# Editing a minibinder against an SRPBCC family protein

The starting design was a 90-residue, four-helix minibinder that laid its second helix across an SRPBCC family protein from Streptosporangiales. All statements about binding here rest on assessments of predicted structures, with neither structures nor outcomes measured.

Target sequence: MSGAAREVRVTVAHACAAPADRLWETLVDWDLHEQWMVLTRAHGGRGEGATVEAFTGVGRLGFPDTMEITNWRPATRESAGVCEVVHRGSVVRGRGRFDVVPLLGGRSRITWTEWVEPPLGALGRLGWPVAKAPLALLLRRSLRNLGELAQRR

Starting design: DEEEEDEKEIERLEEEMMEIFEEFAEENEGADPEELAVLLVIAMMHFVYVATKSSSPKVKRRALRIAYKFFEKFLKYAKSSNDVLFELLR

Backbone model:
């Protein structure tokens, strides 16, 4: 069964006053993850084939996210960048993509798309219209924090 | 039995998560509603994660019922906060 046929989509975006290469480097420096991704610790590698392990929560209360990078093109000041991952965990499953694009005036925009494979099969899919808003909130706040961090560097 | 112990552990974790949430809400007068909403999302997701790890339908149903309780609390906060959180529910 195709993952695309079972996936539902969430997209959020944020523009900031940092050039695209700086926003990209801030995004992919996983050690900085704690400073922008809400209540999340992460570690991992860079480039296609690398893994990234994250946990979102307080103490032991929370959930893990295990990812493999499947597409990696660094952004430059003048060209767009792409990072795609596959989520391989039990609760966070599907595909993720970051697009980092330059804007005029030394600014940039990041778009974060998640194609979510709802957990628990059909029950998860029936609950998706209700779960979409909480997920979008988490992602949108994280992108705002990321942009602010990139602007300070 | 094993199912009963798992259900008791889930209830203990629910209480622990509620204590964390209430502490955050009370620690600062006028706590940021977005931060509180995010904690409720994390709580919901934790219990969905618990459900994905169990092979017992009884344990799954208990965990999902708790996840739904946290989602209901999230909706209450989203409805009571300003336009940003409300737009996410459209």
């Amino acid at each position: 069964m195709s993952g695309a046929a079972r996936e539902v989509r969430v997209t959020v975006a944020h523009a900031c006053a940092a050039p695209a290469d700086r926003l990209w480097e801030t995004l992919v420096d996983w050690d900085l993850h704690e400073q922008w991704m809400v209540l999340t610790r992460a570690h991992g590698g860079r480039g296609e084939g690398a893994t990234v392990e994250a946990f979102t929560g307080v103490g032991r209360l929370g959930f893990p996210d295990t990812m493999e990078i499947t597409n990696w093109r660094p952004a430059t000041r003048e060209s767009a960048g792409v990072c795609e991952v596959v989520h391989r965990g039990s609760v966070v499953r599907g595909r993720g993509r970051f697009d980092v694009v330059p804007l005029l005036g030394g600014r940039s925009r990041i778009t974060w798309t998640e194609w979510v494979e709802p957990p628990l099969g059909a029950l998860g899919r029936l609950g998706w219209p209700v779960a979409k808003a909480p997920l979008a909130l988490l992602l949108r706040r994280s992108l705002r924090n990321l942009g602010e961090l990139a602007q300070r560097r | 039995d094993e199912e009963e112990e798992d259900e008791k552990e889930i209830e203990r974790l629910e209480e622990e998560m509620m204590e964390i949430f209430e502490e955050f809400a009370e620690e600062n007068e006028g706590a940021d509603p977005e931060e509180l909403a995010v904690l409720l999302v994390i709580a919901m997701m934790h219990f969905v994660y618990v459900a994905t790890k169990s092979s017992s339908p009884k344990v799954k149903r208990r965990a999902l019922r708790i996840a739904y309780k946290f989602f209901e609390k999230f909706l209450k906060y989203a409805k009571s906060s300003n336009d940003v959180l409300f737009e996410l529910l459209r």

Along helix 2, the binder's Val38, Val41, Ile42, Met45 and Tyr49 covered a hydrophobic surface including target Leu39, Phe63, Val91, Pro134 and Leu137. Helix 1 leaned against target Leu61, helices 3 and 4 flanked the target helix bearing Pro134, and binder Asp32, Glu34 and Glu35 paired with target Arg141. Below, residues belong to the binder unless marked as the target's.

## Trial 1: Val38 to Pro, Ala51 to Asn

In helix 2, Val38 touched target Val38 and Leu137, while Ala51 grazed target Leu120. Computed binding went down sharply, and the binder could not be placed reliably. Proline lacks the amide hydrogen a helix needs, making it the likelier culprit.

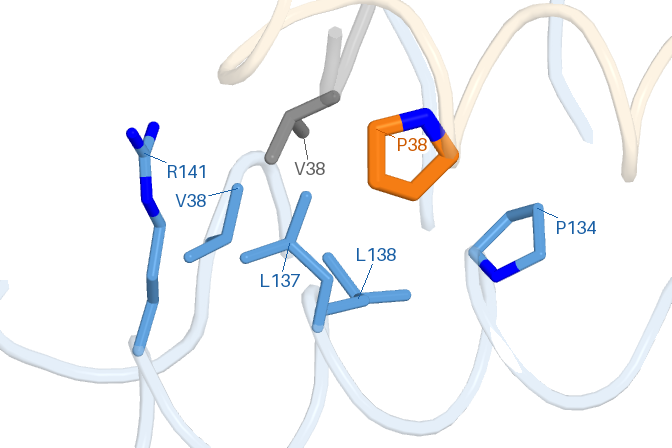
Val38 to Pro, with the old side chain gray, the new one orange, and target residues including Val38 and Leu137 blue. Only one of the repeated predictions is pictured each time, with dashes for its possible hydrogen bonds; the text counts only contacts that most of the models share.

## Trial 2: Leu13 to Phe, His46 to Arg, Lys53 to Tyr

Leu13 in helix 1 and His46 in helix 2 met target Leu61. His46 also hydrogen-bonded to the target Gly62 backbone, and Lys53 brushed target Ser90. The variant came out far behind the start in the prediction. No dependable pose emerged, so crowding by larger side chains is only a guess.

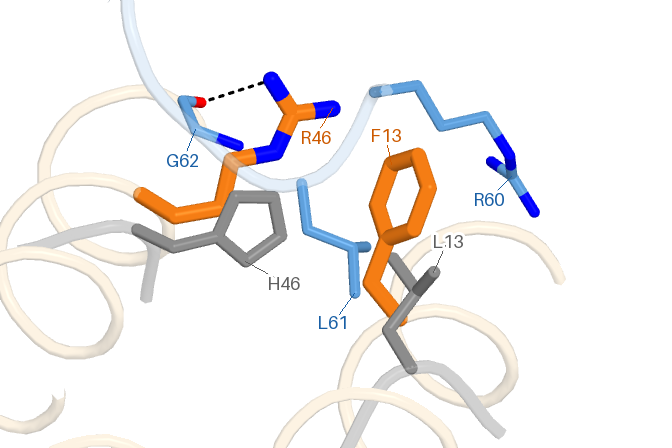
His46 to Arg and Leu13 to Phe beside target Arg60, Leu61 and Gly62.

## Trial 3: Thr52 to Asp, Leu88 to Ile

Thr52, late in helix 2, hydrogen-bonded to target Ser90 and touched target Val91 and Leu120. Leu88 in helix 4 met target Ala136 and Leu137. The pair was predicted to improve binding and was kept. Asp52 formed a salt bridge with target Arg93 and a hydrogen bond to the target Leu120 backbone, while Ile88 met target Ala133. The charge pairing may have helped, but neither edit was tested alone.

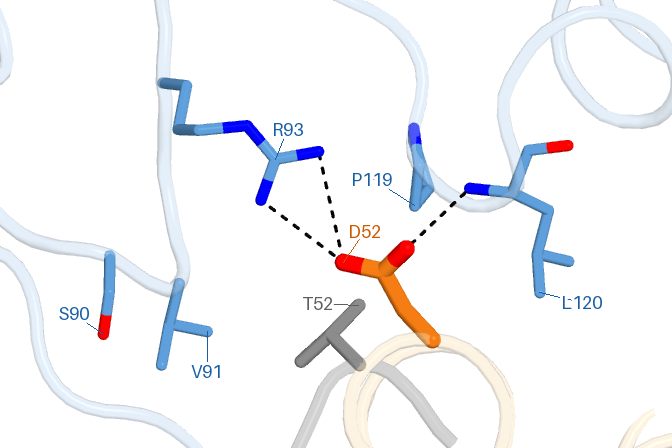
Thr52 to Asp near target Ser90, Arg93 and Leu120.

## Trial 4: Asp52 to Gln, Lys53 to Arg

Asp52 held that bridge to target Arg93, and neighbouring Lys53 skimmed target Val91. Computed binding went down relative to the best design so far. Neutral Gln52 hydrogen-bonded to the target backbone but gave up the bridge, a possible cost, and Arg53 found no lasting partner.

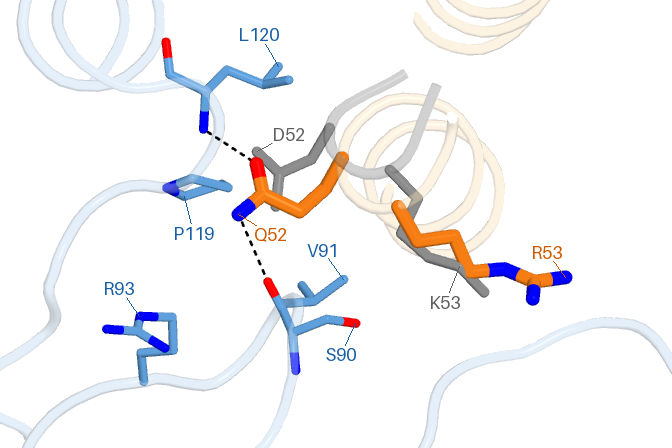
Asp52 to Gln and Lys53 to Arg near target Ser90, Arg93 and Leu120.

## Trial 5: Asp32 to Asn, Ile88 to Val

Asp32, in the loop before helix 2, paired with target Arg141, and Ile88 touched target Ala133. Predicted binding was essentially unchanged, and the edits were dropped. The pose shifted, Asn32 lost the bridge, and Val88 met target Leu137. That bridge therefore looked dispensable.

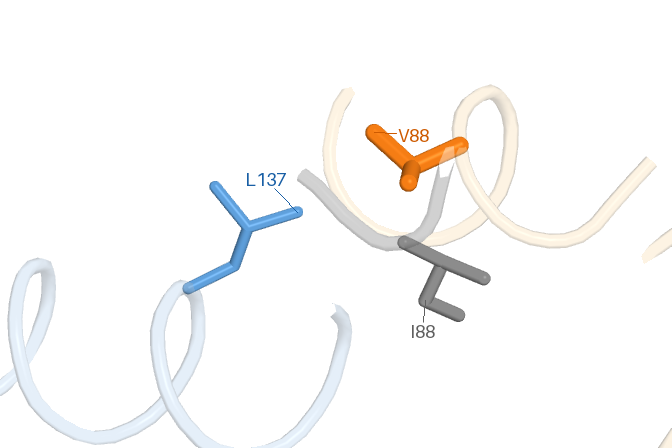
Ile88 to Val beside target Leu137, with the old binder overlaid on the new pose.

## Trial 6: Asp32 to Glu, Met45 to Phe, Tyr49 to Trp

Asp32 bridged to target Arg141. In helix 2, Met45 and Tyr49 shared target Phe63, with Tyr49 also reaching target Val91 and Pro119. These edits were predicted to weaken binding. Phe45 added target Ala131 and Leu135, but Trp49 retained only target Val91 and Glu32 disengaged. The bulkier indole may have fitted poorly.

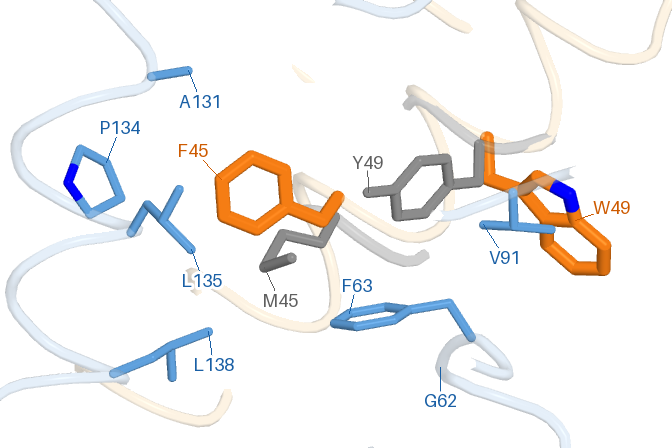
Tyr49 to Trp and Met45 to Phe among target Phe63, Val91, Ala131 and Leu135.

## Trial 7: Leu13 to Thr, Met17 to Leu, Asp32 to Arg

Leu13 lay against target Arg60 and Leu61, Met17 shared that leucine, and Asp32 paired with target Arg141. Computed binding went down steeply. Leu17 kept its contact, Thr13 hardly reached its partners, and Arg32 put positive charge beside target Arg141. Glu34 also lost its bridge to target Arg144. Repulsion and threonine's poor helix propensity could both have contributed.

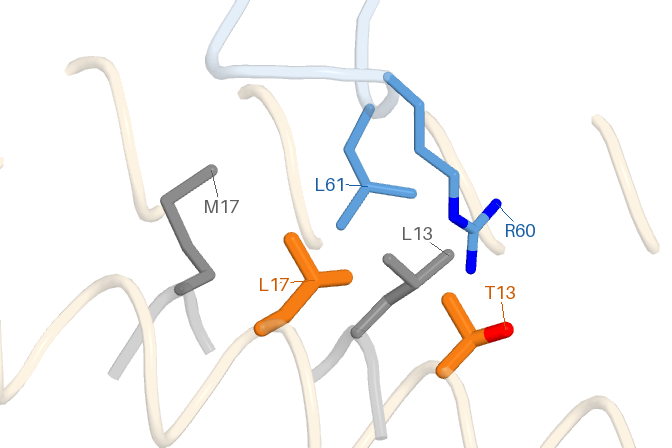
Leu13 to Thr and Met17 to Leu beside target Arg60 and Leu61.

## Trial 8: Phe74 to Ile, Ala78 to Trp, Ile88 to Met

In helix 3, Phe74 covered target Pro134 and Leu137, while Ala78 had no regular partner. Ile88 touched target Ala133. The variant came out about level in the prediction and was not kept. In a shifted pose, Trp78 met target Ala133 and Pro134, perhaps offsetting the contacts that Ile74 and Met88 gave up.

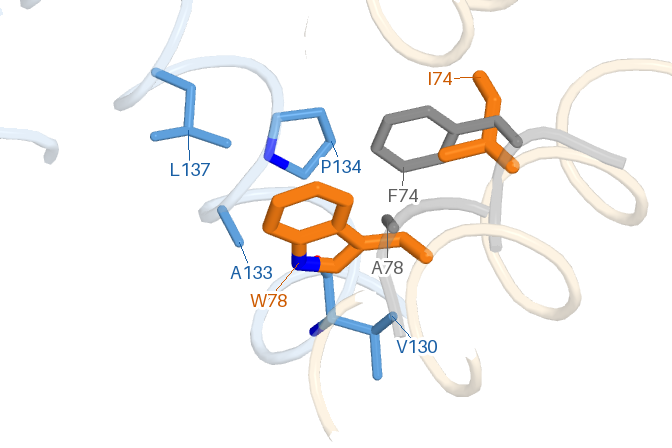
Phe74 to Ile and Ala78 to Trp near target Ala133 and Pro134, with the old binder overlaid on the new pose.

## Trial 9: Ile42 to His, Asp52 to Glu, Phe74 to Leu

Ile42 sat midway along helix 2 against target Leu39 and Thr56. Asp52 paired with target Arg93, and Phe74 covered target Pro134 and Leu137. The combination was predicted to impair binding severely. There was no trustworthy pose to inspect, though burying polar histidine in a hydrophobic site is a plausible cause.

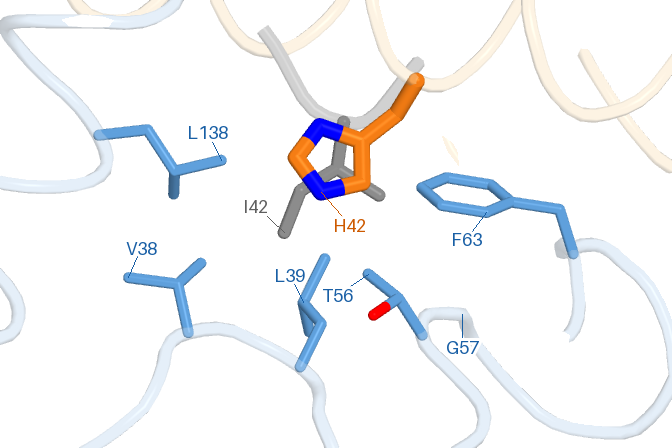
Ile42 to His among target Leu39, Thr56 and Phe63.

## Trial 10: Val38 to Ile, Val41 to Phe, Glu87 to Ser

Val38 nestled among target Val38, Leu137, Leu138 and Arg141, and Val41 touched target Pro134 and Leu138. Glu87 in helix 4 grazed target Thr11. Computed binding went up, making this the best design so far. Ile38 kept the same partners, Phe41 added target Leu135, and Ser87 made a backbone hydrogen bond with target Arg140. The larger hydrophobic side chains probably filled space along the target helix, though the credit cannot be divided.

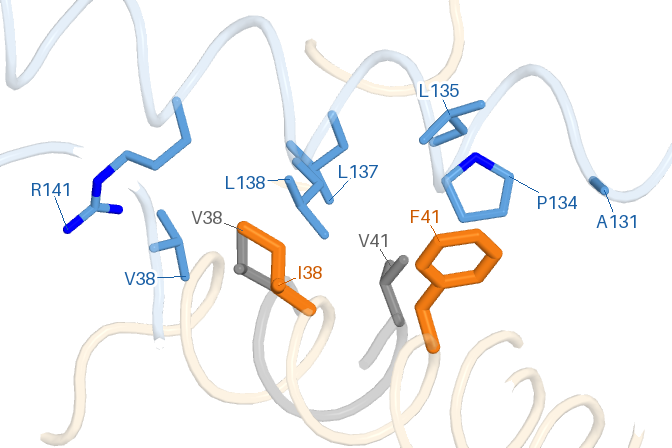
Val38 to Ile and Val41 to Phe against target Pro134, Leu135, Leu137 and Leu138.

## Trial 11: Leu13 to Gln, Glu16 to Gln, Val84 to Ile

Leu13 and Glu16 touched target Leu61, and Glu16 also bridged to target Arg60. Val84 in helix 4 skimmed target Leu137. This variant came out ahead in the prediction and was carried forward. Gln13 kept its contact, Gln16 lost the bridge, and Ile84 stayed peripheral. Farther off, Tyr49 regained target Pro64, and Asp52 now engaged target Ser90 and Val91. These contacts do not clearly explain the gain.

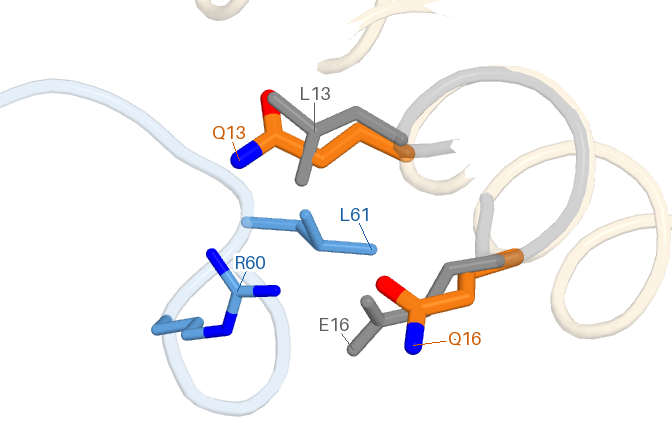
Leu13 to Gln and Glu16 to Gln beside target Arg60 and Leu61.

## Trial 12: Ile20 to Met, Glu34 to Lys, Glu35 to Lys

Ile20 in helix 1 touched target Val58. Early in helix 2, both glutamates paired with target Arg141, and Glu34 also with target Arg144. Computed binding held about steady, and the edits were set aside. Met20 kept its partner, Lys34 lay against target Leu137, and Lys35 sat near the like-charged target Arg141. The pose shifted, possibly compensating for the lost bridges.

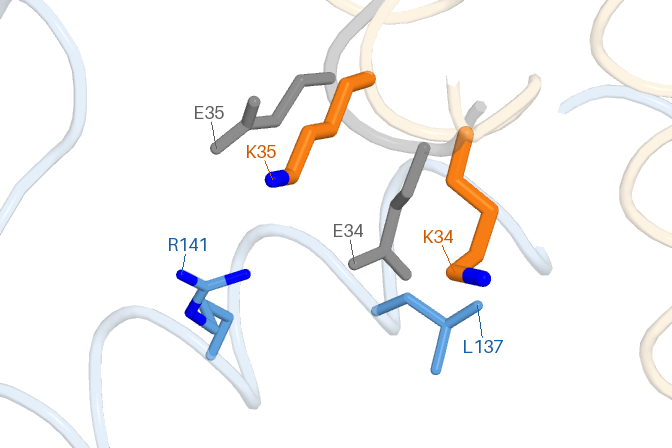
Glu34 to Lys and Glu35 to Lys near target Leu137 and Arg141, with the old binder overlaid on the new pose.

## Trial 13: Gln13 to Val, Ser87 to Gln

Gln13 rested against target Leu61, and Ser87 hydrogen-bonded to target Arg140. The edits were predicted to weaken binding greatly. Both partners were retained, the arginine through a backbone hydrogen bond, and Gln87 added target Leu137. However, Phe41 lost target Leu138 and Ile42 lost target Phe63, suggesting a loosened central interface. Valine, like threonine earlier, is beta-branched and may suit position 13 poorly.

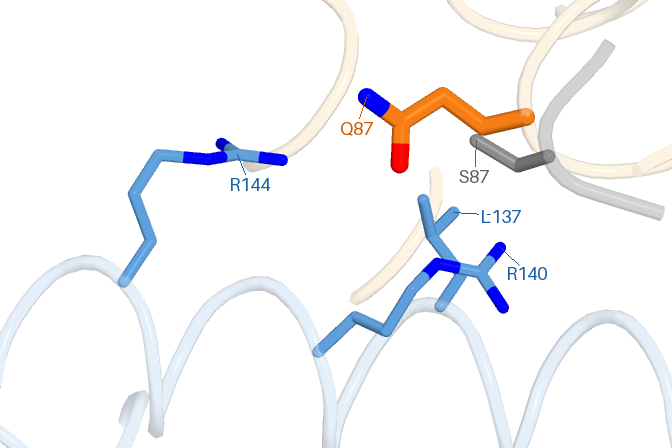
Ser87 to Gln near target Leu137, Arg140 and Arg144.

## Trial 14: Phe41 to Leu, His46 to Gln

Phe41 spanned target Pro134, Leu135 and Leu138, while His46 engaged target Leu61 and Gly62. In the prediction, this pair came out behind. Gln46 preserved the histidine's contacts, including its hydrogen bond, but Leu41 reached only target Pro134. That points to the missing ring as the likelier cause.

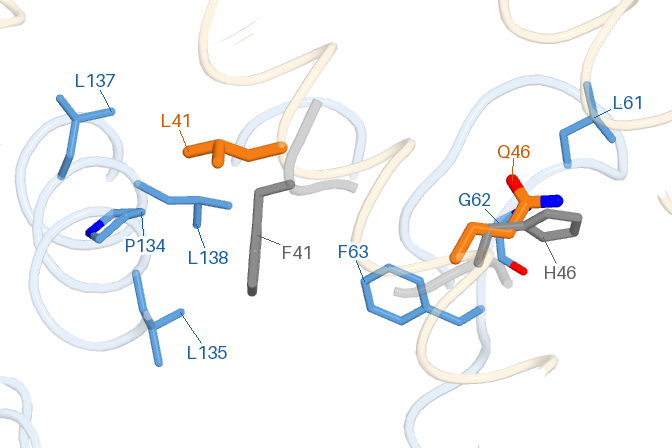
His46 to Gln and Phe41 to Leu with target Gly62, Pro134, Leu135 and Leu138.

## Trial 15: Asp52 to Ala, Leu64 to Ile, Phe74 to Tyr

Asp52 hydrogen-bonded to target Ser90 and touched target Val91. In helix 3, Leu64 met target Leu120 and Phe74 met target Pro134. Computed binding scarcely moved, and the edits were not adopted. Tyr74 kept its contact, while Ala52 and Ile64 largely disengaged. Asp52, by then no longer paired with target Arg93, was apparently not essential.

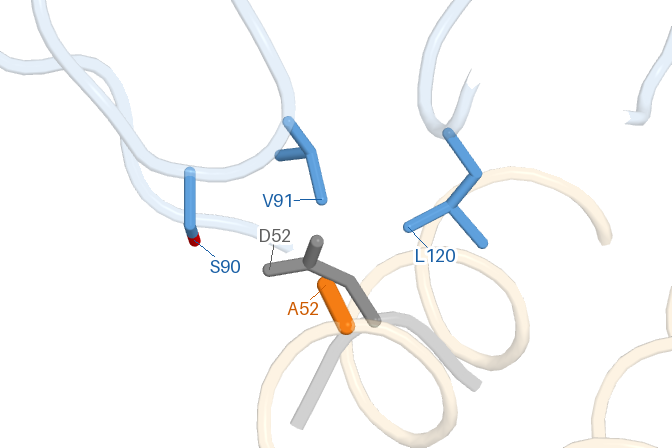
Asp52 to Ala near target Ser90, Val91 and Leu120.

## The final design and what the target wants

The overall best came from trial 11, far ahead of the start in predicted binding and with a confidently modelled interface. It carried Asp52 and Ile88 from trial 3, Ile38, Phe41 and Ser87 from trial 10, and its own Gln13, Gln16 and Ile84.

Final design: DEEEEDEKEIERQEEQMMEIFEEFAEENEGADPEELAILLFIAMMHFVYVADKSSSPKVKRRALRIAYKFFEKFLKYAKSSNDILFSILR

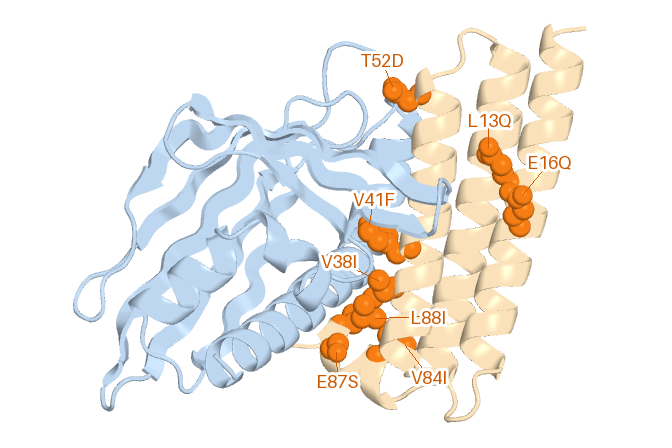
The final complex, with the target pale blue, the binder pale orange, and side chains that differ from the start as orange spheres.

The predictions favor an intact helix 2 with a hydrophobic face: Ile38 and an aromatic Phe41 against the target's Pro134 to Leu138 stretch, and Ile42, Met45 and Tyr49 around target Phe63. At the rim, they favor hydrogen-bonding residues at 46 and 87, facing target Gly62 and Arg140, and glutamine or leucine at 13 beside target Leu61. Aspartate suited position 52, although it and the acids facing target Arg141 could be replaced in some combinations without predicted loss.

The predictions argue against proline at 38, histidine at 42, a smaller side chain at 41, tryptophan at 49, arginine at 32 or 46, and beta-branched residues or phenylalanine at 13. Each of these arrived with other edits, so the individual preferences remain inferences.